User: A phenylalanine follows a tryptophan and an isoleucine on a short helix of the target, a bacterial methylase involved in ubiquinone/menaquinone biosynthesis. How does a 63-residue minibinder meet it?

The target sequence is: MGLIQKVHDGYVHGRRVHVLADHLAELLPSDASVLDVGCGDGLLASLIQQQRPGITLTGIDVLEREKTHIPVRPFDGQRIPLPDDSVDVVMFVDVLHHTEDPMILLREAVRVARRGVLIKDHTRDGLLAGPRLRFMDYVGNAHHGVVLPYNYWPGDRWRSAFQELELAVRVWRDTLRLYPGPADWIFGSSLHFVAQLELSQVTASQHSVRD

The starting binder is: DREEAKKLFDLFLVASDTGNEEDLEEFAKFYQKVEKDNEDLDDDMRIVLPLMKKFYEFIKSRR

The two are predicted to dock like this:
Amino acid sequence: MGLIQKVHDGYVHGRRVHVLADHLAELLPSDASVLDVGCGDGLLASLIQQQRPGITLTGIDVLEREKTHIPVRPFDGQRIPLPDDSVDVVMFVDVLHHTEDPMILLREAVRVARRGVLIKDHTRDGLLAGPRLRFMDYVGNAHHGVVLPYNYWPGDRWRSAFQELELAVRVWRDTLRLYPGPADWIFGSSLHFVAQLELSQVTASQHSVRD
Amino acid sequence: DREEAKKLFDLFLVASDTGNEEDLEEFAKFYQKVEKDNEDLDDDMRIVLPLMKKFYEFIKSRR
Repeated sequence: MGLIQKVHDGYVHGRRVHVLADHLAELLPSDASVLDVGCGDGLLASLIQQQRPGITLTGIDVLEREKTHIPVRPFDGQRIPLPDDSVDVVMFVDVLHHTEDPMILLREAVRVARRGVLIKDHTRDGLLAGPRLRFMDYVGNAHHGVVLPYNYWPGDRWRSAFQELELAVRVWRDTLRLYPGPADWIFGSSLHFVAQLELSQVTASQHSVRD
Repeated sequence: DREEAKKLFDLFLVASDTGNEEDLEEFAKFYQKVEKDNEDLDDDMRIVLPLMKKFYEFIKSRR
């Protein structure tokens, strides 16, 4: 196992996406329909689907691409072009911190999802979180022509947003090990989370007794 | 320069993963090159580069 192969073959690039796919695949229900919002070319979604072949993954993104790993439709970045309660789970991966107001898409996810929302995003928590996050976005982001906002919420802002939307946090995972060894301390620690959120069962129970 | 920052990041990840002397030396050499070539580092680089150096020294000291 040579250094040249590790650097040249993008071993470092591939590690992160596979570790993340493992986290997300674990948290999706069996045989679920899943919408990946802001899915890019769909590589992450396709890796999840390979691990869980019973899950149906489709995506939407603001950028049209010639080749995608899953079916992807364009959308305007604000309204999800699907009816109410039309998919089991809506998933956001590293999308919401690139919006001016994450609540817009989160409200749309609540409208469209029958069961829940799955989020991977950043938390601006811990020492020098801002510069650490911006550096990682600088070296890791697509280079072609899209200038995006970098709107990093701290973890308590995420949790208050979930409360406002009546989303119950079933899983909150903030130790993801996206990076190897000590590098994870700089580029992983305190900066990322995966959250599995549930809506319909809590809301349905409350609707039944509100009278 | 983004390409230099990306290469430095990648070398740091490899060195952090393996901890072996070859990977640590490769990171250290490129780190010095980036410092010399980029005397006018932007604010984020001025914060992150020393952090990577500190952890390189930590990894090396634990060998």

Reply: All structures and outcomes here are computed predictions, and none comes from an experiment. That residue is the target's Phe187, part of a largely hydrophobic surface with Phe135, Tyr138, Val139 and the stretch from Tyr179 to Ile186. The binder lays its first and third helices across it, reaching Phe187 with Phe9, Phe12, Val48 and Met52.

User: What does R2Q+D17F do in the first helix?

Reply: The pair is predicted to diminish binding. Gln2 keeps the arginine's hydrogen bonding to the target's Tyr138 but loses the bond to the Val139 backbone. Phe17 still lies against the target's Tyr11 and Pro180, without the aspartate's hydrogen bond to Tyr11. Either loss could matter.

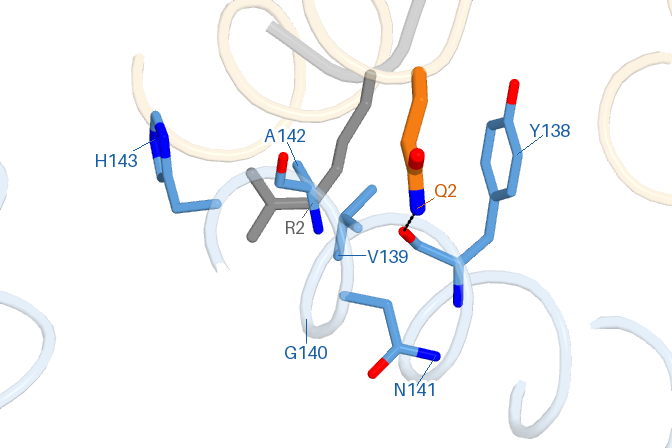
R2Q near the target's Tyr138 to His143, with the old side chain gray, the new one orange and target residues blue. In every panel, a dashed line is a polar contact in that particular model; the text follows the consensus of the predictions, so the two can differ.

User: And S16I?

Reply: Predicted binding falls sharply. The binder's Ser16 sits against the target's Ala183, and with isoleucine there the complex has no reliable arrangement. The gap is probably too tight for a larger, branched side chain.

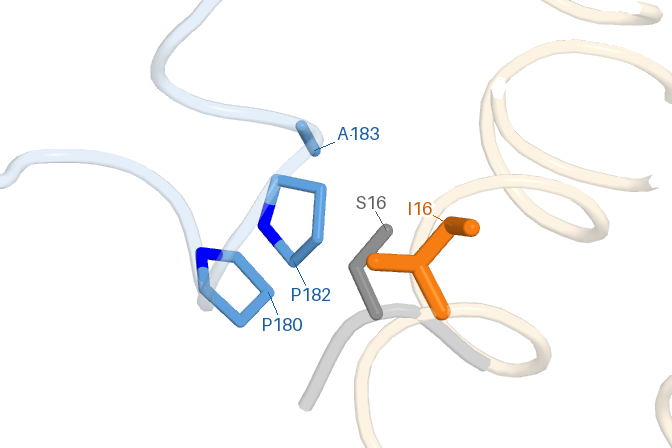
S16I beside the target's Pro180, Pro182 and Ala183.

User: How does M45L+F55Y fare in the third helix?

Reply: This variant is expected to diminish binding. Leu45 touches the target's Phe135 as methionine does, and Tyr55 adds Pro182 to the phenylalanine's contacts with Trp185 and Ile186. The binder's Leu13, however, leaves Pro180. A hydroxyl may suit this greasy patch poorly, but the two replacements cannot be separated.

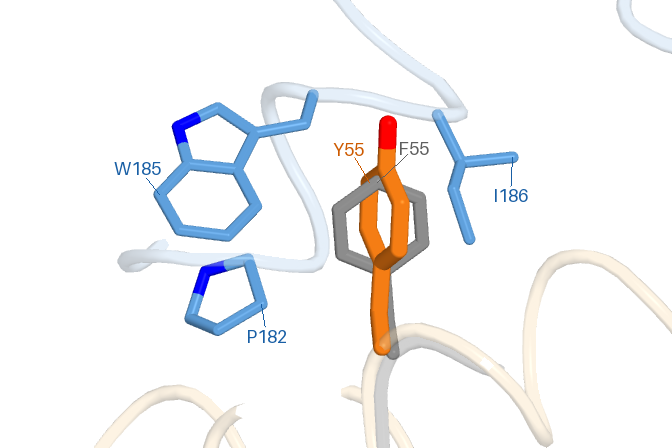
F55Y with the target's Pro182, Trp185 and Ile186.

User: What about E26W in the second helix?

Reply: It is predicted to diminish binding greatly. The binder's Glu26 has no lasting contact with the target, yet the tryptophan variant finds no dependable placement. The contacts do not explain this.

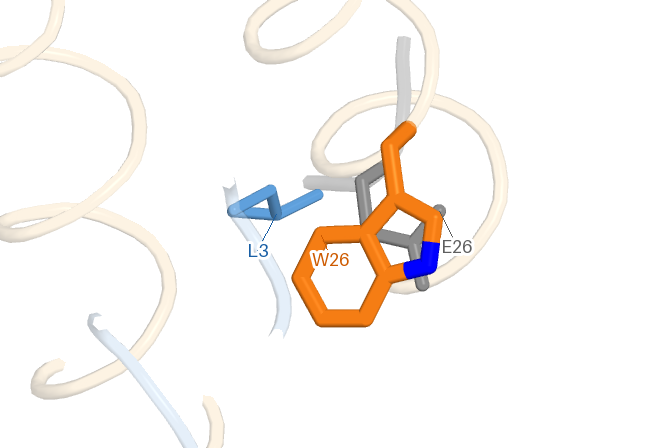
E26W near the target's Leu3, with the variant laid onto the earlier design's pose.

User: What comes of A5L+L13I?

Reply: Together they are predicted to boost binding, and both carry forward into the best design so far. Leu5 offers the target's Tyr138 more hydrocarbon than alanine does, while Ile13 keeps the leucine's partners, Val12, Tyr179 and Pro180. The binder's Lys6, Asp10 and Val48 pick up contacts with Val139, Val12 and Pro131, respectively, although Arg2 loses a backbone hydrogen bond to Tyr138. Closer packing is a plausible cause, with the credit unassigned.

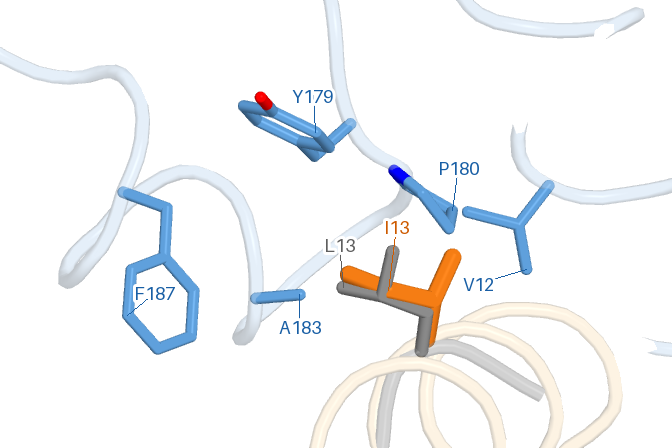
L13I among the target's Val12, Tyr179, Pro180, Ala183 and Phe187.

User: And F9D?

Reply: A steep drop in binding is predicted. The binder's Phe9 nestles among the target's Phe135, Val139, Tyr179 and Phe187, and the aspartate variant has no convincing bound position. Trading that ring for a small, charged group likely leaves a hole and buries an unpaired charge.

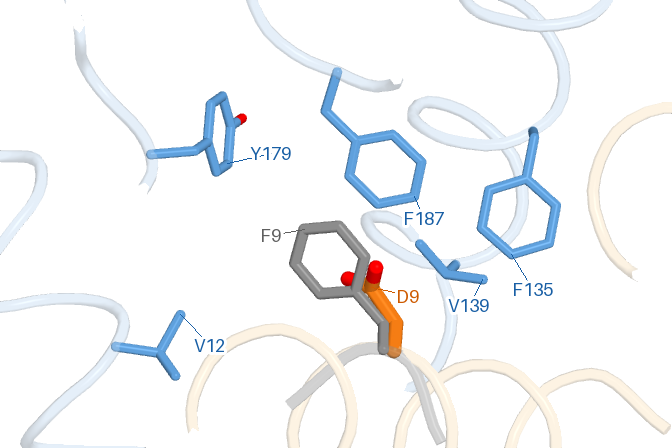
F9D among the target's Val12, Phe135, Val139, Tyr179 and Phe187.

User: How does V14I+M45Y compare?

Reply: It is predicted to diminish binding severely. Ile14 adds the target's Tyr11 to the valine's contact with His8, and Tyr45 keeps the methionine's partners, Phe135 and Tyr138. The binder's Val48 slips off Pro131. Extra bulk may shift the helices, though these modest changes hardly account for so large an effect.

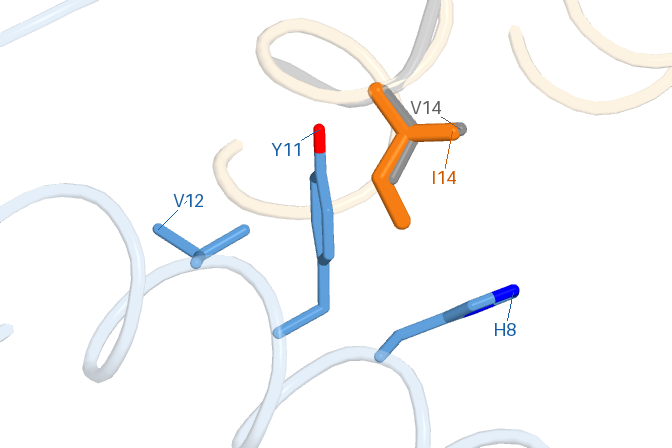
V14I beside the target's His8, Tyr11 and Val12.

User: What happens with M52Y?

Reply: Modelled binding is much weaker. The binder's Met52 rests on the target's Phe187, and tyrosine reaches Phe135 as well. The first helix gains some contacts, but farther along the third, Phe55 loses Trp185 and Ile186, and Ile59 loses Pro182. The rigid ring seems to lever that end away where flexible methionine fits.

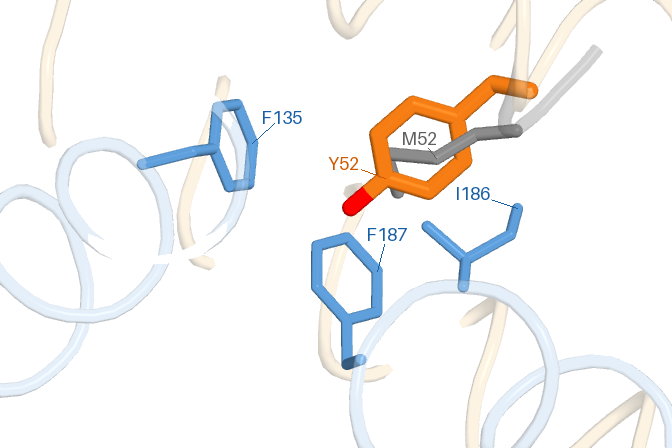
M52Y against the target's Phe135, Ile186 and Phe187.

User: What about R2Q+R63Q, at the two ends of the binder?

Reply: Predicted binding is essentially unchanged, so neither is kept. Gln2 touches the target's Tyr138 and Ala142 as arginine does, and hydrogen-bonds to the backbone of Tyr138 instead of Asn141. Position 63 stays clear of the target either way. Neither positive charge appears necessary.

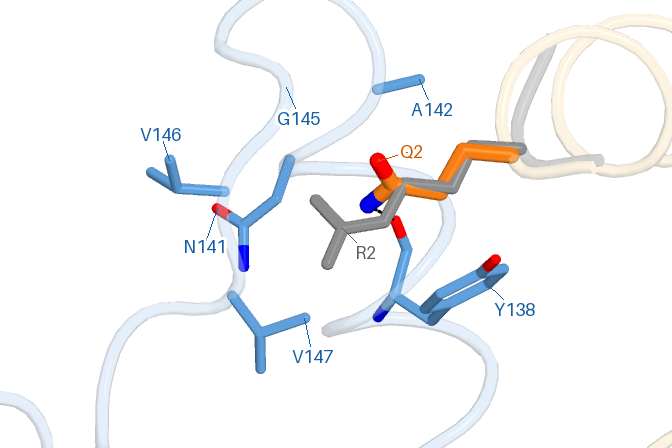
R2Q near the target's Tyr138, Asn141, Ala142 and Gly145 to Val147.

User: And I59D?

Reply: It makes little difference to expected binding and is not retained. Aspartate meets the target's Pro182 just as isoleucine does, while the binder's Ser16 gains a hydrogen bond to the Ala183 backbone. Position 59 probably lies at the rim, where a charge can stay in water.

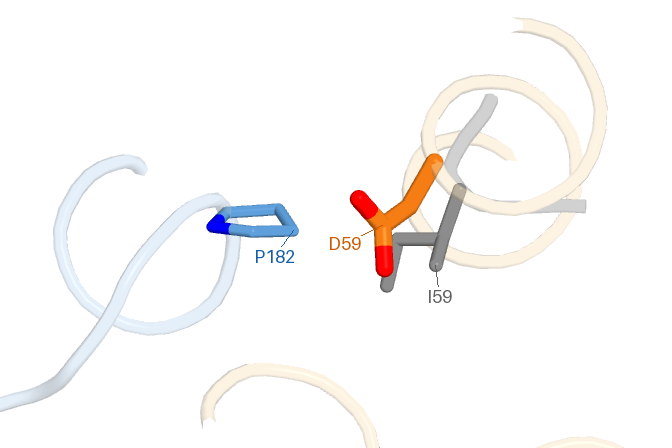
I59D next to the target's Pro182.

User: What does F9Y do?

Reply: It is predicted to boost binding and joins the best design so far. Tyr9 preserves the ring's packing with the target's Phe135, Val139 and Phe187, and hydrogen-bonds to Tyr179. The binder's Ser16 also bonds to the Ala183 backbone, and Leu49 reaches Phe135, though Val48 leaves Pro131. Unlike aspartate, tyrosine presumably fills the pocket while placing its polar tip near a partner.

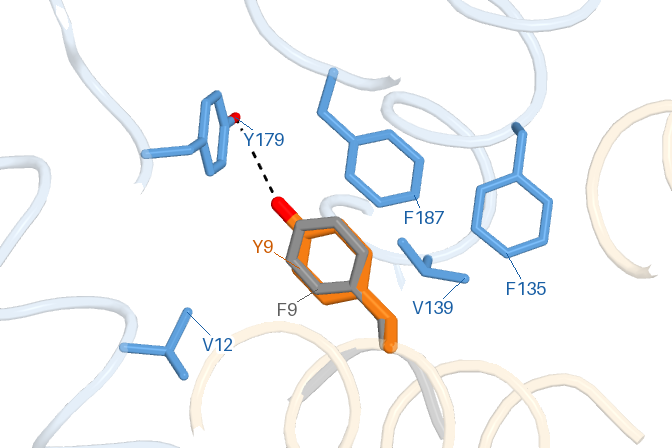
F9Y surrounded by the target's Val12, Phe135, Val139, Tyr179 and Phe187.

User: How about D10Q?

Reply: Binding is predicted to hold steady, and Asp10 stays. That binder residue touches the target's Val12 and sits near the like charge of its Asp9. Glutamine removes the repulsion and rests against Asp9, but the binder's Lys6 loses its salt bridge to Asp9 and its contact with Val139. The effects may cancel.

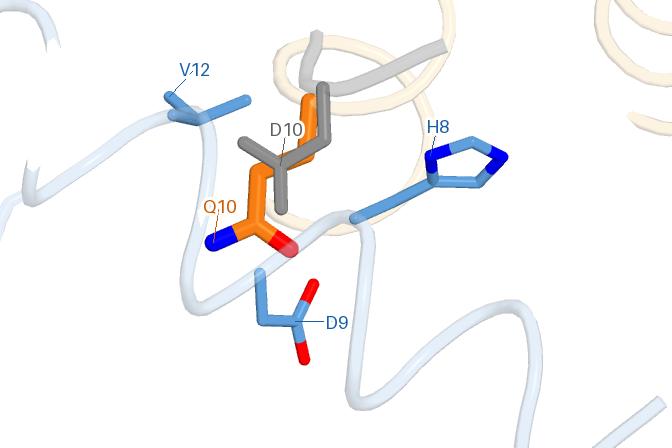
D10Q near the target's His8, Asp9 and Val12.

User: What is the result of F12L+V48W?

Reply: The pair is expected to diminish binding drastically. The binder's Phe12 covers the target's Pro182, Ala183, Ile186 and Phe187, while Val48 fits against Phe135 and Phe187. With both replaced, no trustworthy complex emerges. Leucine could leave a gap, tryptophan could crowd the centre, or both.

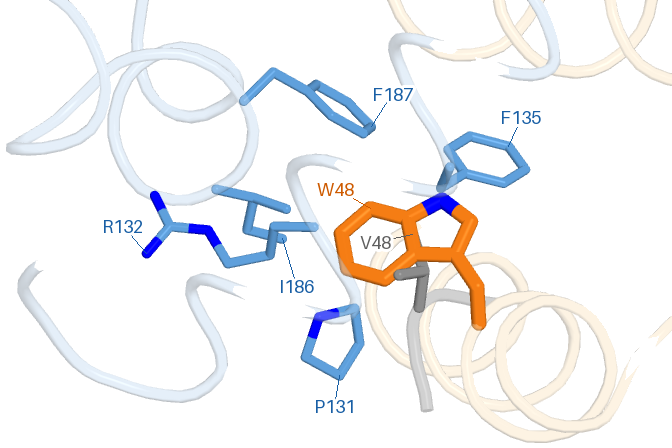
V48W among the target's Pro131, Arg132, Phe135, Ile186 and Phe187.

User: And F55V?

Reply: The prediction is a boost in binding, so Val55 enters the best design so far. Valine gives up the phenylalanine's contact with the target's Trp185, keeps Ile186 and adds Pro182. The binder's Phe58 now reaches Pro182, and Val48 regains Pro131, suggesting that a smaller side chain lets the third helix settle. Meanwhile Tyr9 and Ile13 lose their links to Tyr179, so the tyrosine's hydrogen bond seems dispensable.

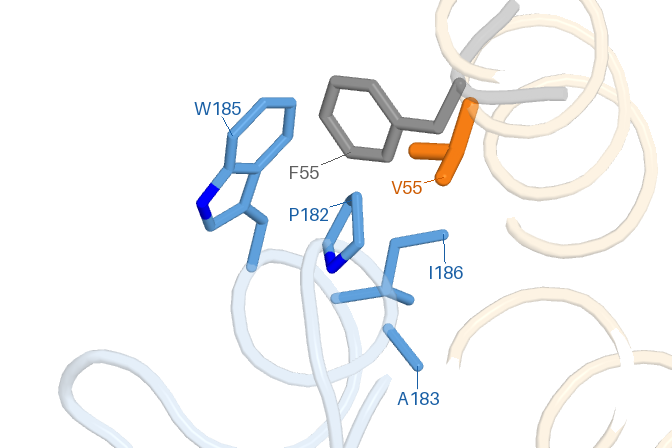
F55V beside the target's Pro182, Ala183, Trp185 and Ile186.

User: What does I47V change?

Reply: Very little in predicted binding, and Ile47 remains. Both side chains touch the target's Leu128 and Pro131, although the binder's Phe58 drifts from Pro182. The extra carbon of isoleucine apparently contributes little.

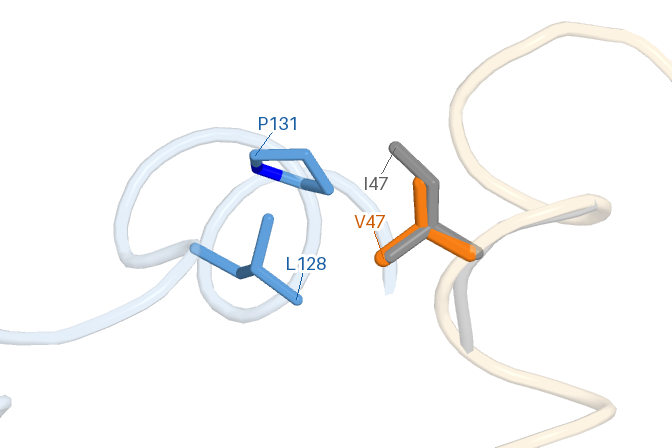
I47V against the target's Leu128 and Pro131.

User: What about R2Q by itself?

Reply: Expected binding stays level, and the arginine is kept. Gln2 still hydrogen-bonds to the target's backbone at Tyr138 and Asn141, losing Val139 but touching Ala142. This points to D17F as the likelier liability in the earlier pair, though the surrounding design has changed.

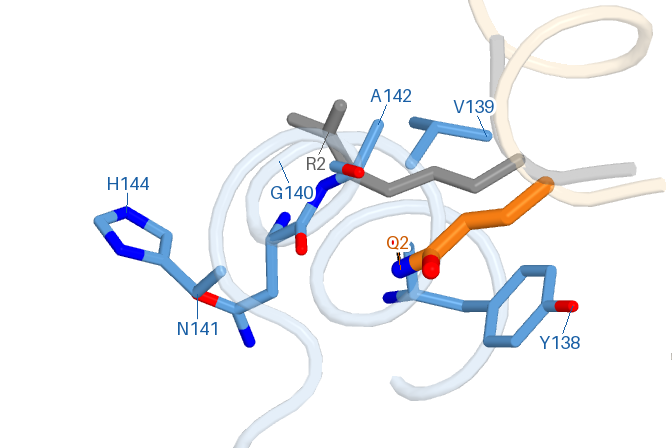
R2Q alongside the target's Tyr138 to Ala142 and His144.

User: How does F58W fare?

Reply: It is predicted neither to boost nor to diminish binding, so it is left out. Tryptophan lies on the target's Pro182 and Trp185, as the binder's Phe58 does. This edge seems to have room for a larger ring without rewarding it.

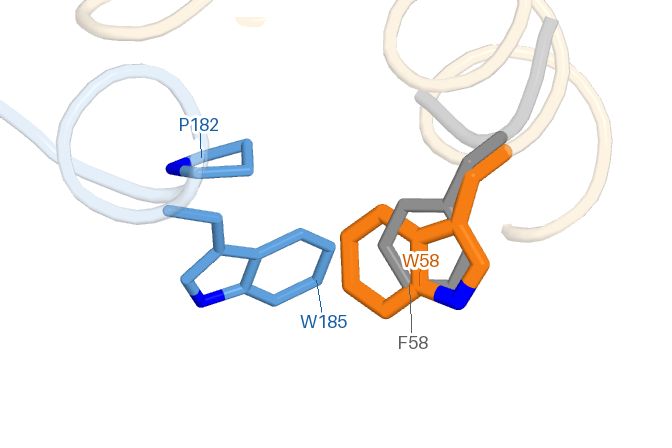
F58W with the target's Pro182 and Trp185.

User: And I13L, which restores the starting residue?

Reply: Computed binding is about the same, and Ile13 stays. Leucine keeps the target's Val12 and Pro180 but loses Phe187. That hints that A5L drove the gain from A5L+L13I, although A5L is never tested alone.

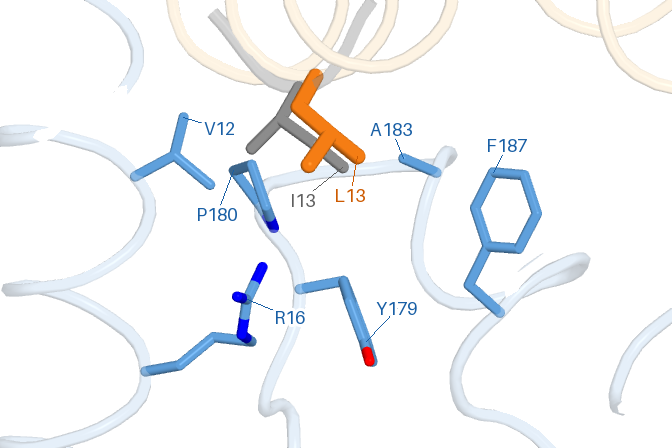
I13L among the target's Val12, Arg16, Tyr179, Pro180, Ala183 and Phe187.

User: Which design is best overall?

Reply: The one carrying A5L+F9Y+L13I+F55V, which has a confidently modelled interface and is predicted to bind far better than the start.

Its sequence is: DREELKKLYDLFIVASDTGNEEDLEEFAKFYQKVEKDNEDLDDDMRIVLPLMKKVYEFIKSRR

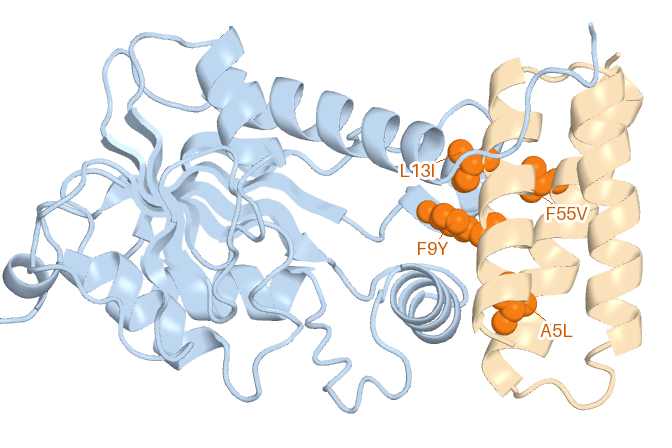
The final complex, with the target pale blue, the binder pale orange and side chains that differ from the start as orange spheres.

User: What does this target want from a binder?

Reply: The predictions favor closely fitted hydrophobic side chains around the target's Phe135 and Phe187. On the binder, that means an aromatic ring at position 9, preferably tyrosine, and flexible methionine at 52, with Phe12 and Val48 best left in place. They also favor small Ser16 against the target's Ala183, compact Val55 against Pro182 and Ile186, and probably Leu5 against Tyr138.

At the margins, the favored design keeps a hydrogen bond from its Asp17 to the target's Tyr11 and a salt bridge from its Asp44 to Arg134, though neither is tested alone. Binder positions 2, 10, 13, 47, 58, 59 and 63 tolerate the replacements tried. The predictions argue against aspartate at 9, added bulk at 16 or 52, and tryptophan at 26, even though that position lies outside the interface.